Target, a DUF6455 domain-containing protein from Rhodobacterales: MEDHGNLSMHFWLAQGMARTIGVNVNQALNEGQIGRGEFSELIARCCHCDRSDTCMTWMGQQVSGAEALPGWCALKDRFEALRELA

Starting antibody Fv, numbered sequentially along each chain: VH: QVQLVQSGAEVKKPGESLKISCKGSGYTFTSYLIGWVRQKPGKGLEWVGIIILKRSRTRYSPSFQGLVTFSADKSSSTAYLQWSSLQASDTAIYYCARFVIRRNLTGLDVWGQGTTVTVSS VL: QSVLTQPPSASGTPGQRVTISCSGGSSDFDRYIINWYQQLPATAPKLLIYNDNKRPSGVSDRFSGSKSGTSASLAISGLQSVDEADYFCAAIDLNKLAALFGGGTKLTVL

This is the structural model for those sequences.
């Protein structure tokens, strides 16, 4: 079962997507705006996305960051909400 | 002591504008969110939306999008709810509440006393 | 429109235990943070239970909350006449930064 490797890749992708819209996940965790269990569930949801290549390509196209995540991203609503709280 | 004090009751006619207020005291006003909640006579609680004071950002419930506007004056620690054109169906009590999102508490922890808005011809 | 279902009324006699349910009915319920609010007649709502099962300072330990599956419950033990009020569950949706209220339960103490 490739769950460990898949989770590690999607953890990296999620951090990249957050950073692209200016979300500091570590700060949000430390301030209690998102829980560790909730973040783990977001990563699991990202694993079901099946768009890792599209995700990497999109991030690579964002020269100075982005105002929003793409509509197909499973993490869009949560990360954009976190950005509004920061 | 944390308090939210709302402006007094309003009696209006359809088509009139209105701006009601919610003044916070006893805490750092801009460090929290203000949520607005409607309660029609004899009915339950309905989410209207929030204002995120730190970023001056607003989110409205879909049922209220385009019908109301939130604003705030940070220097006076006051949030506002306003209508450009009231309807009879807007008759209700409107509450403001402090919306907390923290590790140890997430919810509407302090409520204003409510502002009764009556819209009739 | 409430996506949370509560019974419209509940009743009990003094000293009894009463339970008020709050049902989601969608898979999203698991990710909500459940609060409960008490509204005494002609007053503003008051936070009674937060983060599913925690009590604010000043709220009697006769009140307890729980969450399981697609539902949540408020239990009131040692029922007193002063508990006669409307009780609302609320789902805090951190994706939307919104509170989704149940329809409310009118508790009568007989």
């Amino acid at each position: 079962m490739e769950d460990h490797g898949n989770l590690s890749m999607h953890f990296w992708l999620a951090q990249g997507m957050a950073r692209t819209i200016g979300v500091n996940v570590n700060q949000a965790l430390n301030e209690g705006q998102i829980g560790r269990g909730e973040f783990s569930e977001l990563i699991a949801r990202c694993c079901h996305c099946d768009r890792s290549d599209t995700c990497m390509t999109w991030m690579g196209q964002q020269v100075s960051g982005a105002e929003a995540l793409p509509g197909w991203c499973a993490l869009k609503d949560r990360f954009e909400a976190l950005r509004e709280l920061a | 002591q944390v308090q939210l004090v709302q402006s007094g009751a309003e009696v209006k006619k359809p088509g009139e504008s209105l701006k009601i207020s919610c003044k916070g005291s006893g805490y750092t006003f801009t460090s929290y969110l203000i949520g607005w909640v409607r309660q029609k006579p004899g009915k339950g609680l309905e989410w209207v939306g929030i204002i995120i004071l730190k970023r001056s950002r607003t989110r409205y419930s879909p049922s209220f999008q385009g019908l109301v506007t939130f604003s705030a004056d940070k220097s006076s620690s006051t949030a506002y709810l306003q209508w450009s054109s009231l309807q009879a169906s807007d008759t209700a009590i409107y509450y403001c509440a402090r919306f907390v999102i923290r590790r140890n508490l997430t919810g509407l922890d302090v409520w204003g006393q409510g502002t009764t808005v009556t819209v009739s011809s | 429109q409430s996506v949370l279902t509560q019974p419209p009324s509940a009743s009990g006699t003094p000293g009894q235990r009463v339970t008020i349910s709050c049902s989601g009915g969608s898979s999203d319920f698991d990710r909500y943070i459940i609060n409960w609010y008490q509204q005494l007649p002609a007053t503003a709502p008051k936070l009674l239970i937060y983060n599913d099962n925690k009590r604010p300072s000043g709220v009697s330990d006769r009140f307890s909350g729980s969450k399981s599956g697609t539902s949540a419950s408020l239990a009131i033990s040692g029922l007193q006449s002063v508990d006669e009020a409307d009780y609302f569950c609320a789902a805090i949706d951190l994706n939307k930064l919104a509170a989704l209220f149940g329809g409310g339960t009118k508790l009568t103490v007989l």

All structures and binding outcomes here were computed, not measured.

## Design 1

With heavy I101→G/R102→P and light L94→I swapped in, the binder was predicted to be weaker. Heavy I101 had rested on target L85, heavy R102 had grazed target E31 and G32, and light L94 had leaned on target R78. The variant gave no reliable pose, but glycine beside proline may have stripped away packing while distorting CDR-H3.

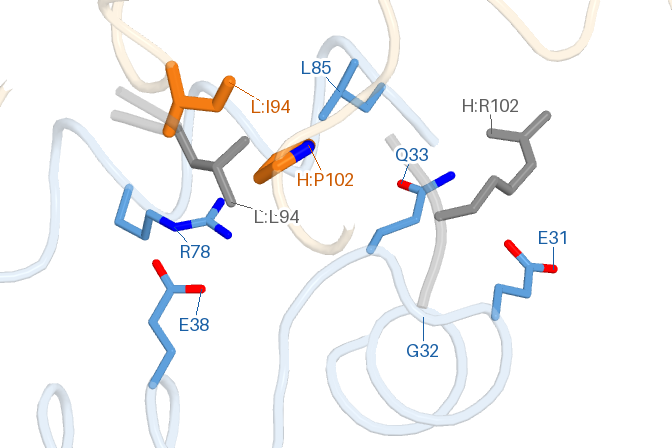
Light L94→I and heavy R102→P near target E31, G32 and R78, with old side chains gray, new ones orange and the target blue. Only one of the repeated predictions is pictured each time, with dashes for its possible hydrogen bonds; the description keeps to bonds found in a majority of the models.

## Design 2

Relative to the running best, heavy R57→H/R102→N was predicted to bind better, and both edits were kept. In CDR-H2, heavy R57 had found no steady partner, whereas histidine packed against target E84 and hydrogen-bonded to it. Heavy N102 remained peripheral, and heavy R55 moved its backbone hydrogen bond from target A86 to R83. The shorter histidine plausibly suited the distance to the glutamate, though neither edit was tested alone.

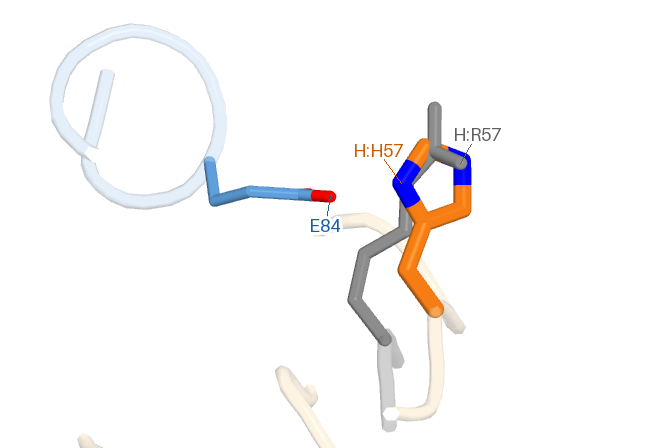
Heavy R57→H beside target E84.

## Design 3

Heavy H57→R/N102→R/R103→G with light L97→F behaved as a badly compromised binder in the prediction. No dependable pose emerged. The edits removed the histidine bonded to target E84 and changed heavy R103, which had bonded to the target N30 backbone. Light L97 had lain against target A81 and E84, but its replacement could not be judged separately.

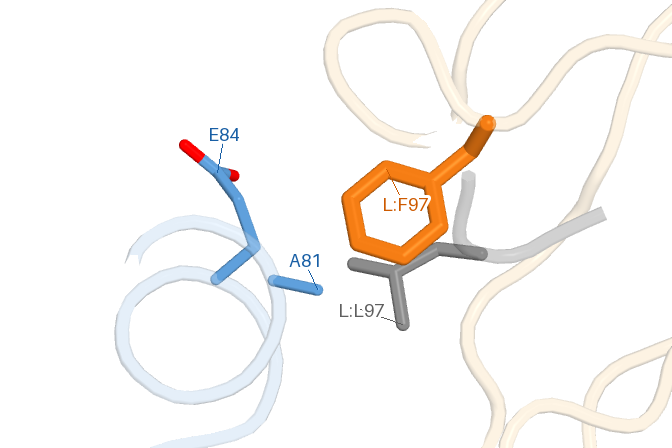
Light L97→F near target A81 and E84.

## Design 4

Modelled with the target, light R31→K seemed no different as a binder. This CDR-L1 arginine had made no lasting contact, and lysine only brushed target E41 and R45, suggesting that this conservative swap lay too far out to matter.

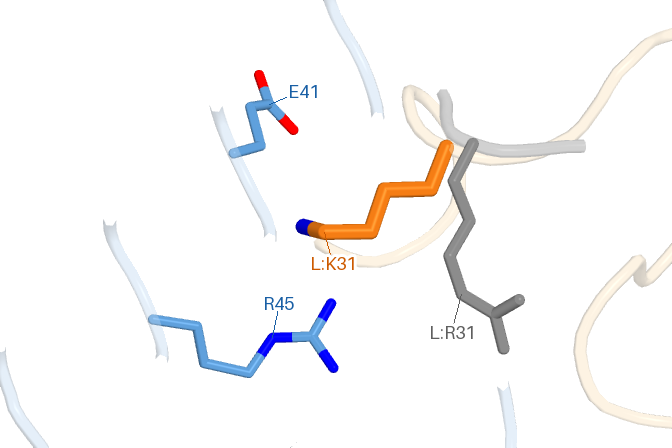
Light R31→K near target E41 and R45.

## Design 5

For heavy R103→I, the prediction was essentially unchanged affinity. Arginine had bonded to the target N30 backbone; isoleucine instead packed on target G32 and bonded to it backbone to backbone. Light L97 gained contact with target L85, while heavy R55 lost a salt bridge to target E84. These changes may have cancelled, and the edit was not kept.

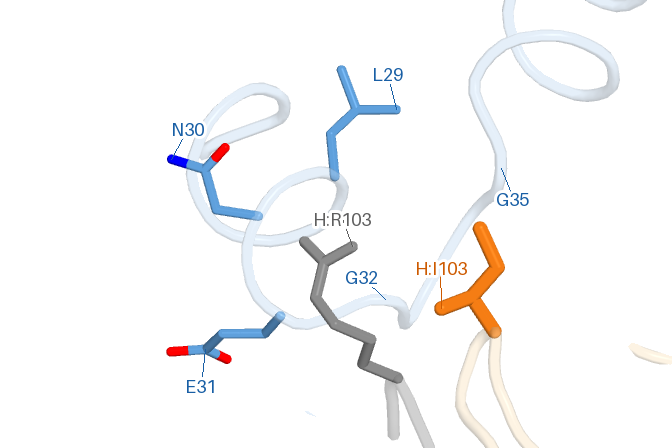
Heavy R103→I beside target N30 and G32.

## Design 6

Swapping in heavy I101→M/R103→I and light N95→I/L97→F gave a stronger predicted binder, the new running best. Heavy M101 retained contact with target L85, though heavy L33 slipped away from it. Heavy I103 bonded to the target G32 backbone and packed on G32 and I34, while heavy N102 now bonded to the target E31 backbone.

In CDR-L3, light I95 kept target D77 but lost R78, and light F97 spanned target A81, E84 and L85. Fuller nonpolar coverage probably helped; heavy R103→I alone had not sufficed.

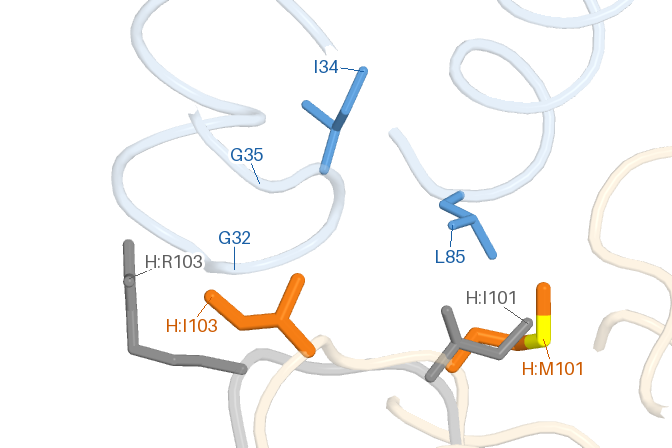
Heavy R103→I/I101→M near target G32, I34 and L85, with the old binder laid onto the new pose.

## Design 7

Against the running best, heavy L33→W/I52→F with light I95→L was expected to bind far worse. Heavy L33 had grazed target L85, heavy I52 had rested on target E84, and light I95 on target D77. Without a credible pose, crowding by the aromatic rings was only a guess.

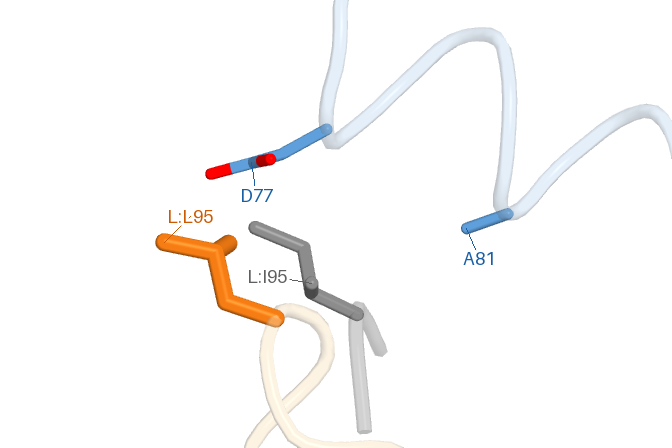
Light I95→L near target D77 and A81, laid onto the earlier pose.

## Design 8

Heavy L33→D/I52→P/N102→T with light L94→G was computed to be a severely compromised binder, with no settled pose. Aspartate replaced a leucine near hydrophobic target L85, while proline and glycine replaced side chains lying against target E84 and R78. Threonine removed the asparagine bonded to the target E31 backbone. Any of these could have contributed.

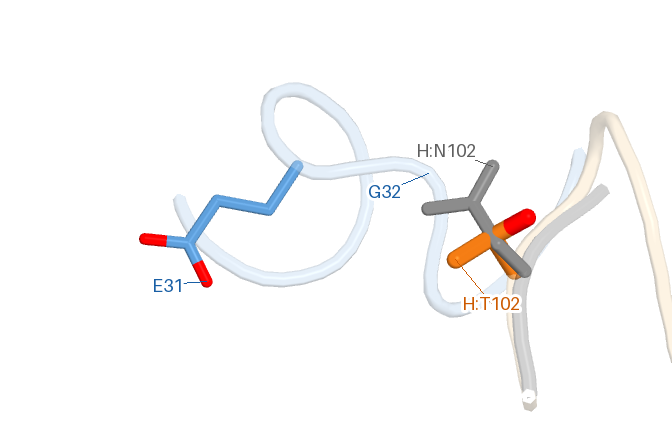
Heavy N102→T near target E31 and G32, laid onto the earlier pose.

## Design 9

In the modelled complex, light F97→H seemed to bind just like the running best. Histidine covered target A81, E84 and L85 as phenylalanine had, adding a hydrogen bond to the A81 backbone. That bond may merely have repaid the cost of burying a polar ring. Phenylalanine stayed.

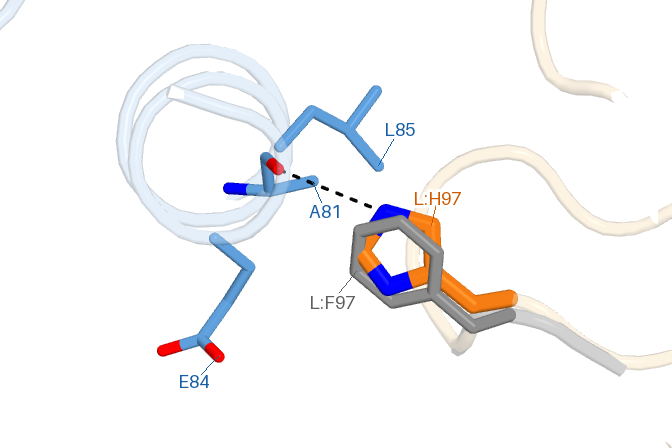
Light F97→H against target A81, E84 and L85.

## Design 10

For heavy N102→Y/I103→H with light F97→Y, a large loss of affinity was predicted. Heavy Y102 lost the asparagine's bond to the target E31 backbone and only skimmed the loop. Heavy H103 preserved the isoleucine's contacts and reached target G35, while light Y97 kept its packing and bonded to the target A81 backbone. The loss at heavy 102 was therefore the most visible suspect.

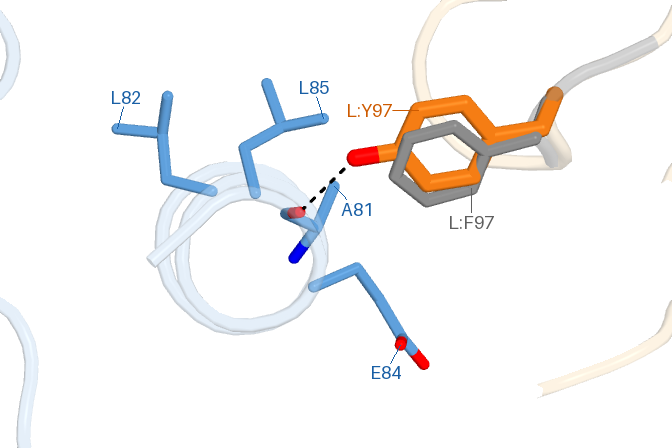
Light F97→Y near target A81, E84 and L85.

## Design 11

With light L94→K swapped in, predicted binding strengthened, and the edit was carried forward. Leucine had packed on target R78; lysine formed a salt bridge with target E38. That attraction apparently outweighed both the lost packing and the nearby positive charge of target R78.

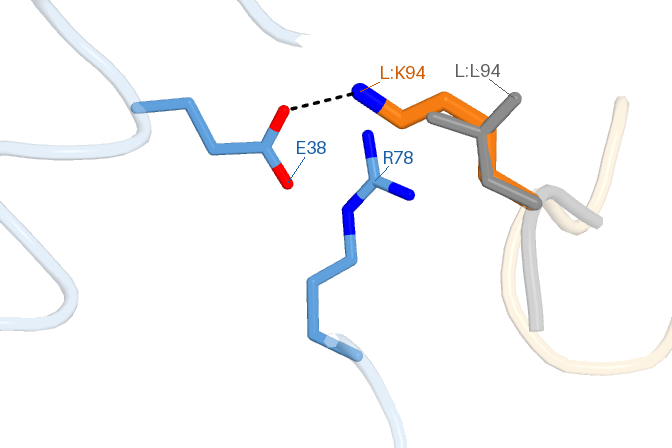
Light L94→K near target E38 and R78.

## Design 12

Relative to the running best, heavy Y32→D/R59→K/F99→L was expected to bind better, and all were kept. Heavy K59 preserved the arginine's salt bridge to target E84 and added packing there. Heavy 32 and 99 made no steady target contact before or after, but may have acted indirectly: heavy L33 regained target L85, and heavy K54 bonded to the target A86 backbone. Credit could not be divided among the edits.

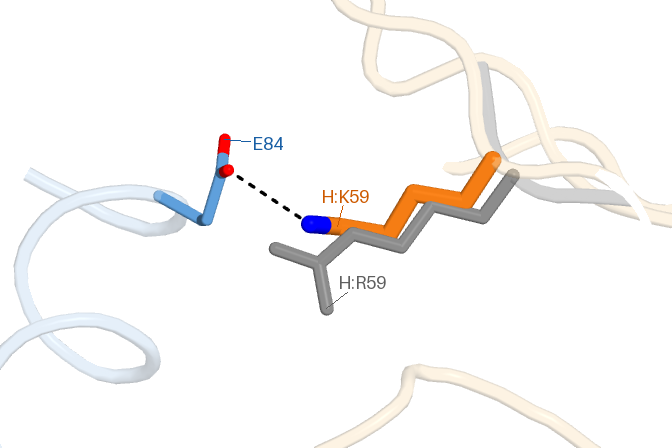
Heavy R59→K beside target E84.

## Design 13

Heavy L33→F/I52→L/K59→H with light F97→Y behaved as a much poorer binder in the model. Heavy F33 and L52 kept their predecessors' contacts, but heavy H59, shorter and largely uncharged, lost the salt bridge to target E84. Heavy R55 also stopped packing there, and light Y97 bonded to the target A81 backbone but left L85. A loosened hold on the target's last helix was the likely cost.

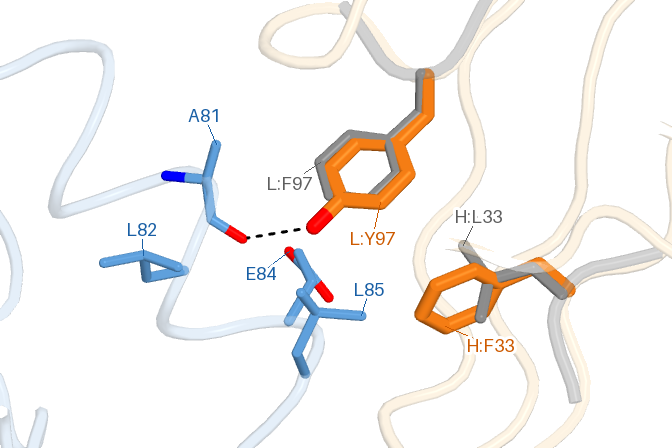
Light F97→Y and heavy L33→F near target A81, E84 and L85.

## Design 14

As modelled, heavy N102→I/I103→T with light I95→A seemed far weaker. Heavy I102, lacking an amide side chain, lost the bond to target E31. Heavy T103 traded packing on target G32 and I34 for hydrogen bonds to the G32 and G35 backbone, and heavy M101 left target L85. Light A95 still touched target D77 and R78. New polar contacts, including a salt bridge from light R31 to target E41, apparently failed to compensate.

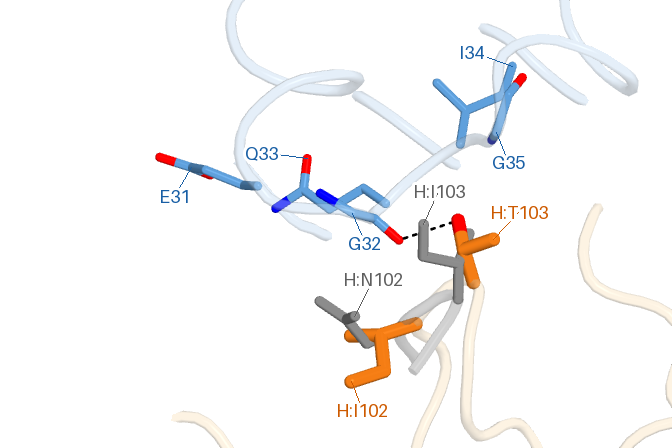
Heavy I103→T/N102→I along target E31 to G35.

## Design 15

For heavy K59→S with light K94→Q/I95→V/F97→V, the prediction was a steep fall in affinity. No trustworthy pose was found. The edits removed the lysines paired with target E84 and E38 and shrank the side chains covering the target helix from D77 to L85, plausibly sacrificing both charge pairing and fit.

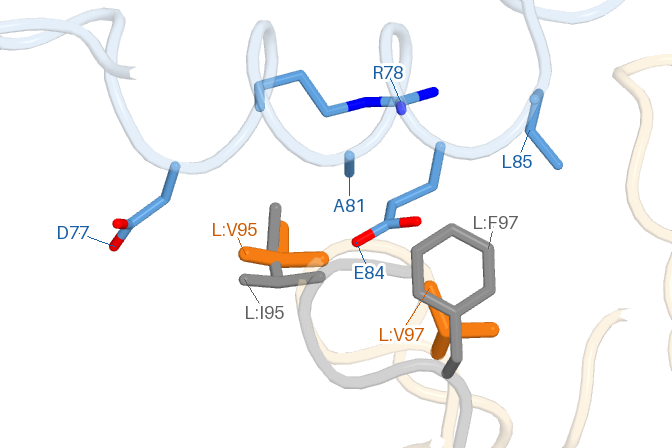
Light I95→V/F97→V near target D77, R78, A81, E84 and L85, laid onto the earlier pose.

## Design 16

Swapping in heavy I52→N/K54→L/R55→Y/I103→L left a far weaker predicted binder with no convincing pose. Heavy K54 and R55 had bonded to the backbone of target A86 and R83, while heavy I52 had packed on target E84 and heavy I103 on target G32 and I34. Losing positive charge beside the target's acidic end may have hurt, though no edit was isolated.

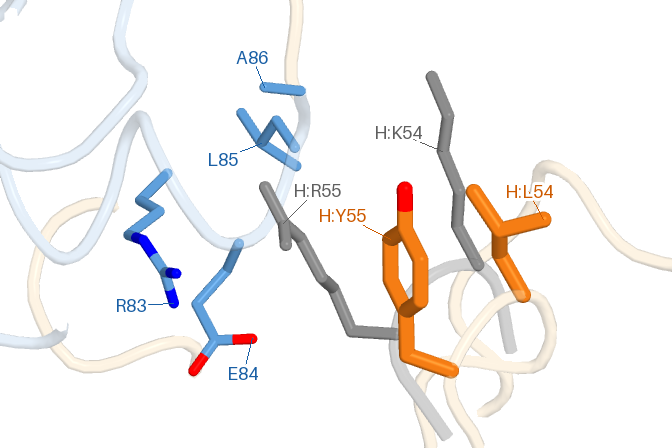
Heavy R55→Y/K54→L near target R83 to A86, laid onto the earlier pose.

## What the predictions favor

Design 12 was the best overall, with a confidently modelled interface and far better predicted binding than the start. It carried heavy Y32→D/R57→H/R59→K/F99→L/I101→M/R102→N/R103→I and light L94→K/N95→I/L97→F.

Final sequence: VH: QVQLVQSGAEVKKPGESLKISCKGSGYTFTSDLIGWVRQKPGKGLEWVGIIILKRSHTKYSPSFQGLVTFSADKSSSTAYLQWSSLQASDTAIYYCARLVMNINLTGLDVWGQGTTVTVSS VL: QSVLTQPPSASGTPGQRVTISCSGGSSDFDRYIINWYQQLPATAPKLLIYNDNKRPSGVSDRFSGSKSGTSASLAISGLQSVDEADYFCAAIDKIKFAALFGGGTKLTVL

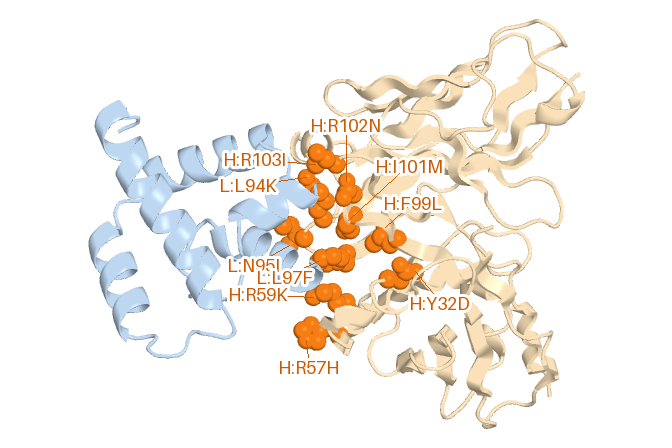
The final complex, with the target pale blue, the binder pale orange and side chains differing from the start as orange spheres.

The predictions favored surrounding target E84 with a positive charge at heavy 59, a hydrogen-bonding histidine at heavy 57 and aliphatic packing at heavy 52, with basic heavy K54 and R55 holding the nearby backbone. Target L85 suited nonpolar heavy L33 and M101 and a ring at light 97, either phenylalanine or histidine. Light I95 covered target D77 and R78, while the target loop from E31 to I34 suited an amide at heavy 102 and a nonpolar side chain at heavy 103. Lysine at light 94, facing target E38, gave the only predicted gain traced to a single edit.

The predictions disfavored designs that introduced glycine or proline at these contacts, put aromatics at heavy 33, removed heavy N102 or gave up the salt bridge from heavy 59, although each warning came from combined edits.